Side-chain changes in a minibinder for a DUF302 domain-containing protein

A phenylalanine, next to a valine on one helix, marks the site studied here on a DUF302 domain-containing protein from Mycosphaerellales. A 72-residue minibinder meets this site mainly through its first helix and the following loop. All structures are computed, as is every gain, loss or retention of binding; nothing is measured.

Target sequence: MALEQYTTLATRSVVHRTIELPVDWLDFCTHLQDRLGRYNEKTLTAATNMLEFQAAVDDMRKAEPFSIYASYDHGHLLNLVDGRPPKAKQYVIGNSVFATTMTRHDVRAAQSLPISILIWQRREGWTTIEFEVAASMISALSQGNIEAVAAAEKIDELREEVFAKIFEDVKAGRKGGNGL

Starting binder: MKRRFTVKFISGSSVRTRVVEVEDDGDSDLNRDAQYEAIVEYQLLNLQGEDITVIVIDEDGKSFSFDLPRRR

The two are predicted to dock like this:
Amino acid sequence: MALEQYTTLATRSVVHRTIELPVDWLDFCTHLQDRLGRYNEKTLTAATNMLEFQAAVDDMRKAEPFSIYASYDHGHLLNLVDGRPPKAKQYVIGNSVFATTMTRHDVRAAQSLPISILIWQRREGWTTIEFEVAASMISALSQGNIEAVAAAEKIDELREEVFAKIFEDVKAGRKGGNGL
Amino acid sequence: MKRRFTVKFISGSSVRTRVVEVEDDGDSDLNRDAQYEAIVEYQLLNLQGEDITVIVIDEDGKSFSFDLPRRR
């Protein structure tokens, strides 16, 4: 095969994180979508310096520093196939300024960013959040840069704080986007 | 060698202060690197609703400033 002589394979271990919260799945997803911004590649592509880069990222943001780059309703797709879908949405979440704190030290970190997060219902009345921890993915790239891993750990913690805020809002019965 | 910069985020009468570190390897534009670190800190702070003036102060007390416009 033409590429085999140019190919290296490796197996790596990462930390998989599962968070199970006793709150309604749709309410959680709605609050997430209301709090996070939306990725806009157009303004990033137009940026020609650091201040324009920062402004482009800032323009995407809502209440939280993270923006949704993409979302995929896997339940909808499975409903078209099977007719009784799981409640499952995938969100790709990040912040391009935060990404540079990792990629400037090791550009290979880029393949792990922005991170993919599954939010689904495993059992009635609960929300399950699952993802691979960004710091572990970057560390697993072998020879991982200490600064890149430390930056990723800070961002992982910040993301946990966002999930906690959403959990508290849903638990308190606040409506996403329909506040007073 | 690490260099420390004091970064002040000024919004009206409110001032927030942070310290950032920049690697000095002899070939670096230290002020540009400090500006970048200040931008990272700004994003982490998640400030909203006000125009921010950023003042960056080196170890010798020399400073520069830049503005971050209010988010909508």

Each round alters the parent sequence, meaning the best binder so far. Residues belong to the binder unless assigned to the target.

1. D33A replaces a helix residue that only grazes target R104. With this variant, binding is expected to stay level with the parent sequence, which is retained. A33 makes no lasting contact, while I39 gains one with target V97. The aspartate appears to contribute little from the edge of the site.

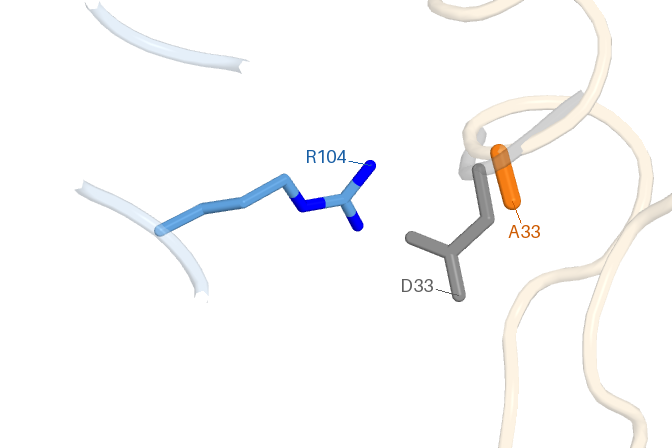
D33A near target R104, with the old side chain in gray, the new one in orange and target residues in blue. Here and below, any dashes link polar atoms that lie close in one sampled model; only those that persist from model to model count as bonds in the text.

2. I39N changes a helix residue that rests against target M50 and Q54. Predicted binding drops sharply, and the change is discarded. The variant cannot be placed on the target with confidence, so its contacts are unknown. A shorter, polar side chain is probably a poor partner for the methionine.

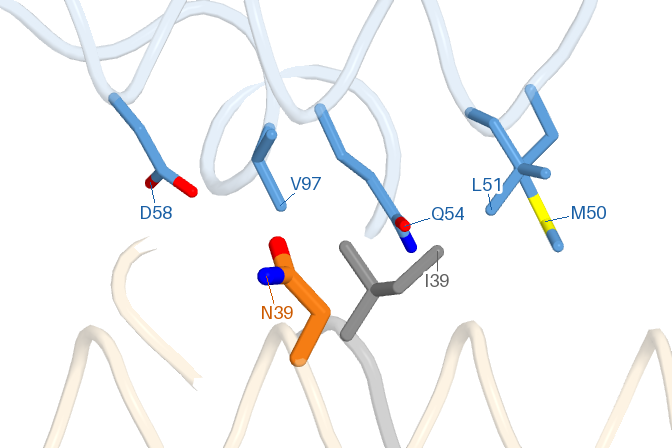
I39N with target M50, L51, Q54, D58 and V97.

3. L44M and F66R are made together. L44, in the helix, lies against target F98 and K154, and F66, in the fourth strand, against target L51. In the prediction, this pair roughly matches the parent sequence and is not adopted. M44 keeps both contacts and reaches target L158, whereas R66 finds no stable partner and L68 leaves target Q54. A gain may offset a loss, or neither change may matter much.

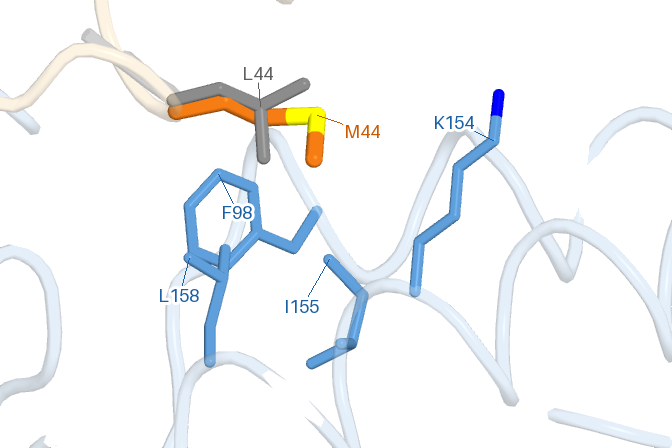
L44M with target F98, K154, I155 and L158.

4. I39L puts an isomer in place of the isoleucine that touches target M50 and Q54. This binder should bind less tightly than the parent sequence, which stands. L39 meets the same residues, but L68 loses target Q54 and R71 loses its salt bridge to target D58. Together with I39N, this suggests that the position needs isoleucine's shape as well as its hydrophobicity.

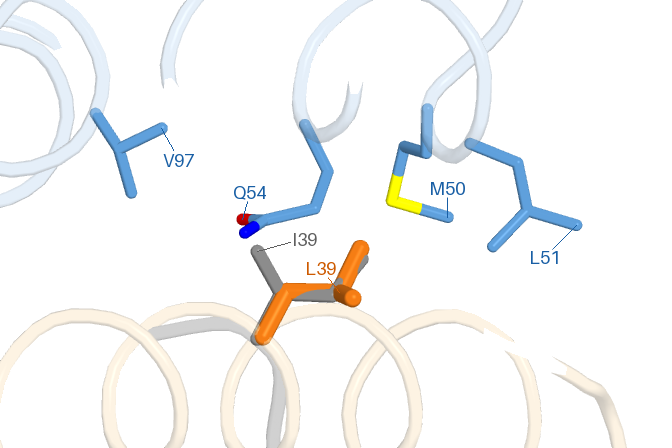
I39L with target M50, L51, Q54 and V97.

5. D33H is combined with N46F. D33 brushes target R104, while the loop residue N46 hydrogen-bonds to target R61 and the backbone of target A63 and lies against target E64 and P65. The pair would seem to leave predicted affinity about where it was, and neither change is kept. H33 remains peripheral, and F46 holds only a bond from its backbone to target R61. New contacts, including one from the Q43 backbone to that arginine, may compensate.

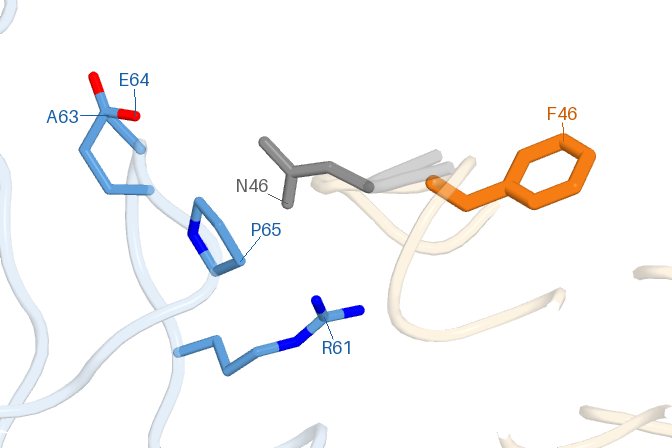
N46F with target R61, A63, E64 and P65.

6. L68Y alters a fourth-strand residue that sits against target Q54. The change is predicted to hurt binding and is dropped. Y68 still touches that glutamine, but Q43 loses its hydrogen bond to target R61, and R71 its salt bridge to target D58. The bulky ring may shift how neighboring residues sit.

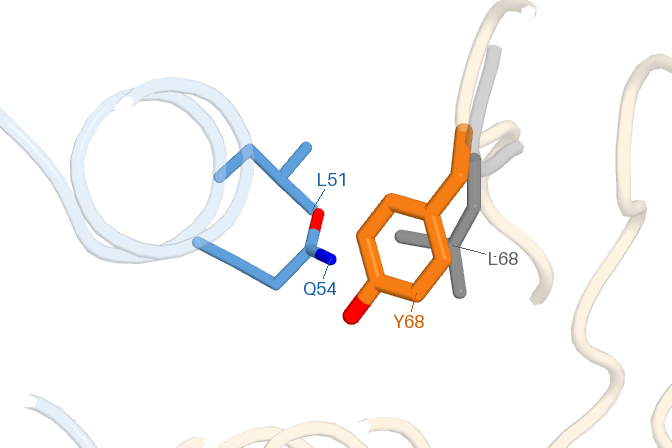
L68Y with target L51 and Q54.

7. Y36F and Y42F each remove a hydroxyl from the helix. Y36 packs against target M50, T100 and R104 and hydrogen-bonds to target T100 and the backbone of target T101. Y42 touches target Q54 and D58 and hydrogen-bonds to the latter. Binding is expected to decrease relative to the parent sequence, so both tyrosines stay. The rings remain in contact, F42 only with target Q54, but their hydrogen bonds are gone. At least one hydroxyl probably matters, although this round cannot say which.

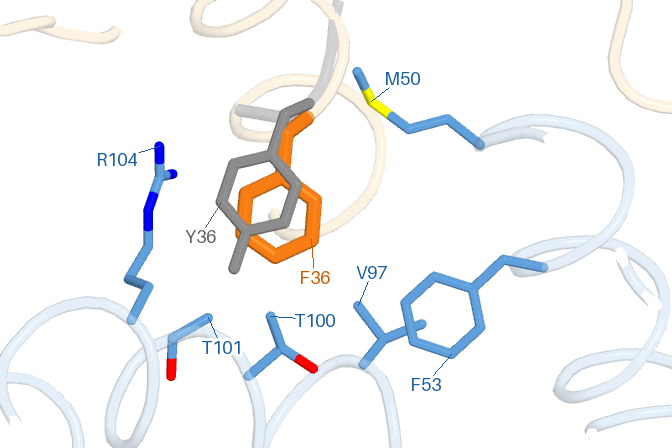
Y36F with target M50, F53, V97, T100, T101 and R104.

8. V40Q accompanies Q48E. V40, in the helix, contacts target T101, and Q48, in the loop, hydrogen-bonds to the backbone of target K62 and A63. Given these changes, computed binding falls steeply, and the parent sequence is kept. No reliable bound arrangement emerges. Glutamine may be too long or polar for the valine's place, or glutamate may suffer from being unable to donate hydrogen bonds; the effects cannot be separated.

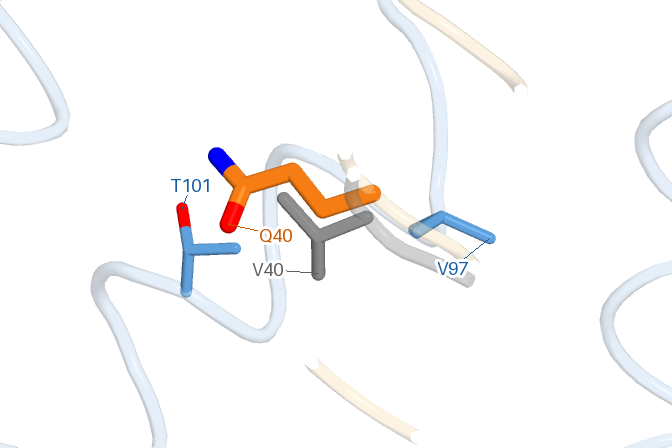
V40Q with target V97 and T101.

9. L44I moves the branch point of the side chain that meets target F98 and K154. The variant is predicted to outperform the parent sequence and replaces it. I44 keeps both contacts and adds target L158, and the Q43 backbone bonds to target R61. Methionine also reached target L158, without a net gain when paired with F66R, so isoleucine's more rigid shape may matter as well as the added contact.

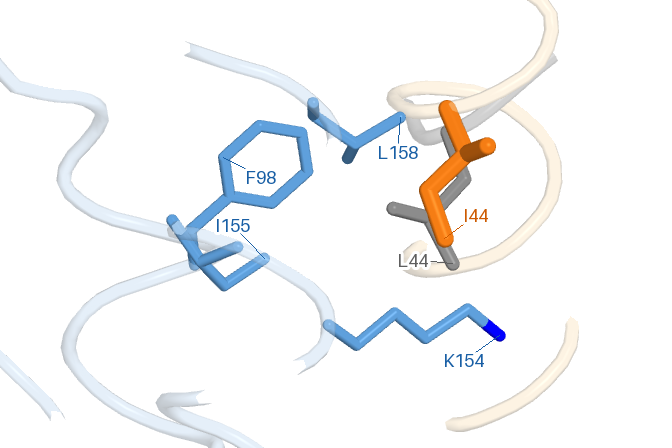
L44I with target F98, K154, I155 and L158.

10. V40F enlarges the residue facing target T101. This binder should bind much more weakly than the parent sequence, so valine stays. F40 additionally reaches target F98 and I155, but N46 separates from target E64 and P65, and R71 no longer packs against target D58. The ring probably wedges the surfaces apart. Both replacements tried here are larger than valine, consistent with a tight space.

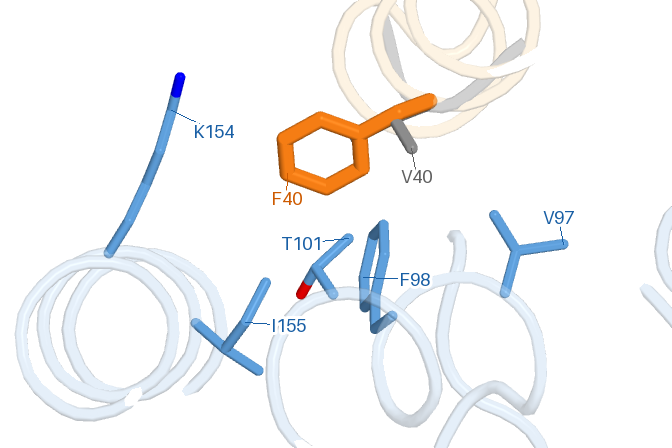
V40F with target V97, F98, T101, K154 and I155.

11. L68M changes the strand leucine beside target Q54. It appears to leave modelled affinity essentially unchanged and is not carried forward. M68 preserves the contact, although the bond from the Q43 backbone to target R61 disappears. A flexible, nonpolar chain seems to be accommodated more easily than tyrosine.

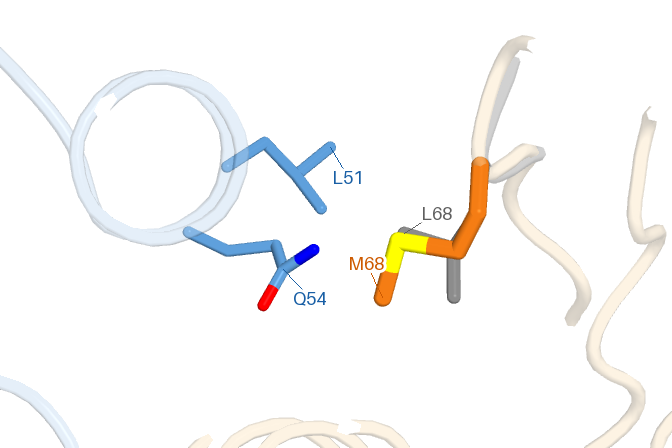
L68M with target L51 and Q54.

12. Q43R replaces a helix residue that packs against target V97 and F98, hydrogen-bonds to target N95 and bonds through its backbone to target R61. The change is predicted to hurt binding severely and is rejected. R43 keeps the packing, adds target V57, hydrogen-bonds to target Q54 and forms a salt bridge with target D58. However, it loses target N95 and brings positive charge close to target R61. Repulsion, and the cost of placing a charge among nonpolar residues, probably outweigh the new bonds.

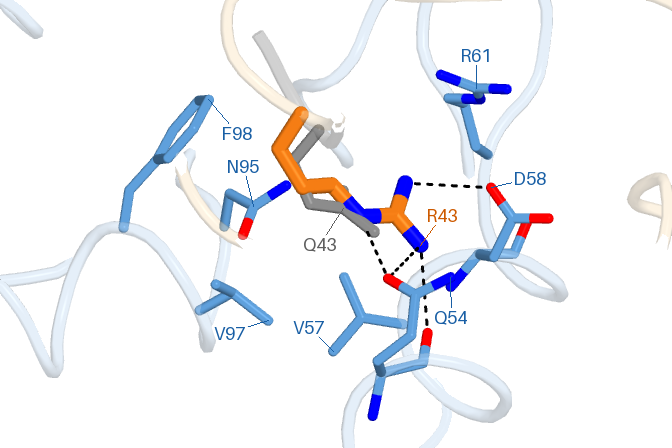
Q43R with target Q54, V57, D58, R61, N95, V97 and F98.

13. G49K and L68I are introduced together. G49, in the loop, has no persistent contact, and L68 rests on target Q54. Binding is expected to increase, and the double variant becomes the parent sequence. K49 lies along target R61 and hydrogen-bonds to its backbone, while I68 only skims target Q54 and D58. Y42 and the L47 backbone also bond to target R61, though Q43 and R71 lose contacts with it. A better fit around this arginine is plausible, but neither change can be credited alone.

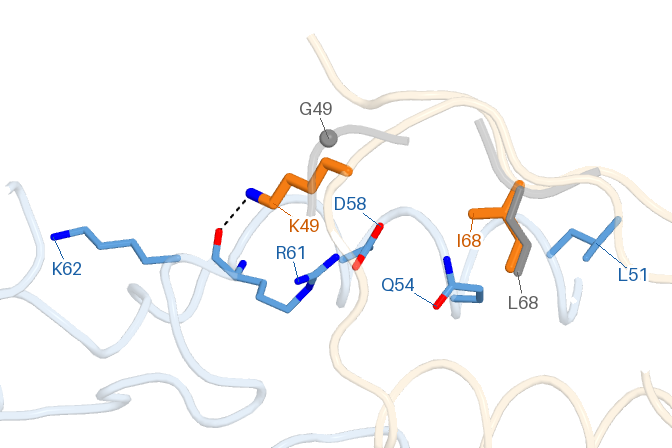
G49K and L68I with target L51, Q54, D58, R61 and K62.

14. Q43F replaces the glutamine that now hydrogen-bonds to target Q54 and N95 and touches target V97 and F98. With this change, predicted binding rises, and the variant becomes the parent sequence. F43 gives up the hydrogen bonds but packs against target Q54, V57, D58, R61, V97 and F98. Q48 draws against target R61 and A63, while K49 loses its bond to the target backbone. Unlike arginine, the ring fills this partly hydrophobic hollow without adding charge, which likely explains the difference.

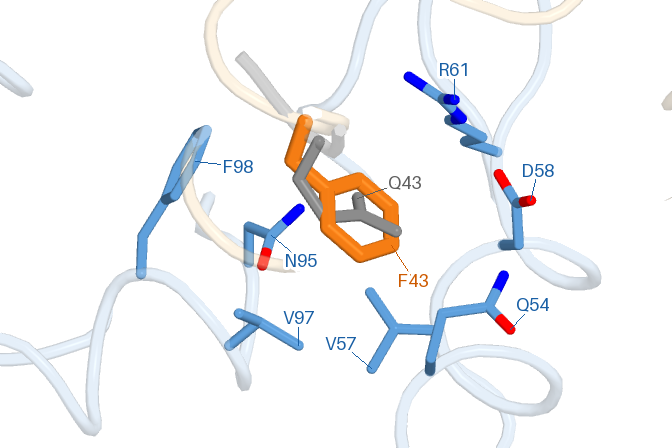
Q43F with target Q54, V57, D58, R61, N95, V97 and F98.

15. Q48M changes the loop residue that touches target R61 and A63 and hydrogen-bonds to the backbone of target K62 and A63. The variant about equals the parent sequence in predicted binding, so glutamine stays. M48 packs against all three residues without hydrogen bonds, suggesting that nonpolar contact can substitute for them here.

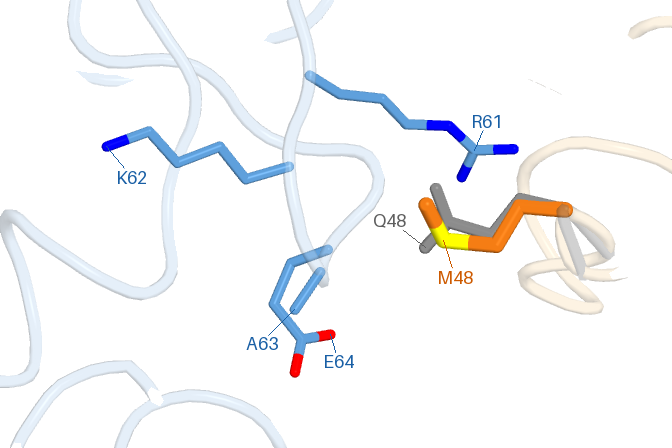
Q48M with target R61, K62, A63 and E64.

The best design is that of round 14. It carries Q43F, L44I, G49K and L68I and is predicted to bind far better than the starting binder, with a confidently modelled interface.

Final binder: MKRRFTVKFISGSSVRTRVVEVEDDGDSDLNRDAQYEAIVEYFILNLQKEDITVIVIDEDGKSFSFDIPRRR

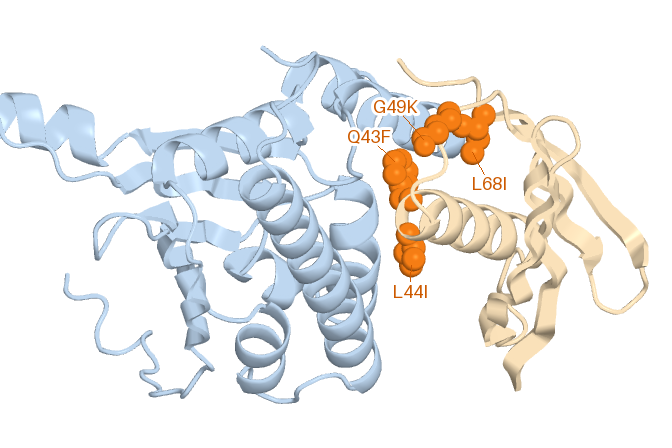
The final complex, with the target in pale blue, the binder in pale orange and side chains that differ from the start as orange spheres.

For this target, the predictions favor a helix with closely fitted nonpolar side chains: phenylalanine at binder position 43 against target V57, V97 and F98, isoleucine at 44 against target F98, K154 and L158, isoleucine at 39 against target M50 and Q54, and a small valine at 40 against target T101. Around this core they favor keeping the pair Y36 and Y42, which hydrogen-bond to target T100, T101, D58 and R61, with a loop lying along target R61 to A63. K49 and I68 are supported only as a pair, and K49 has no lasting contact in the final model. Binder positions 33, 46 and 66 appear more tolerant, as does 48 toward methionine. The predictions argue against asparagine or leucine at 39, bulk at 40, positive charge at 43 and tyrosine at 68, and extra contacts do not rescue a side chain of unsuitable size or charge.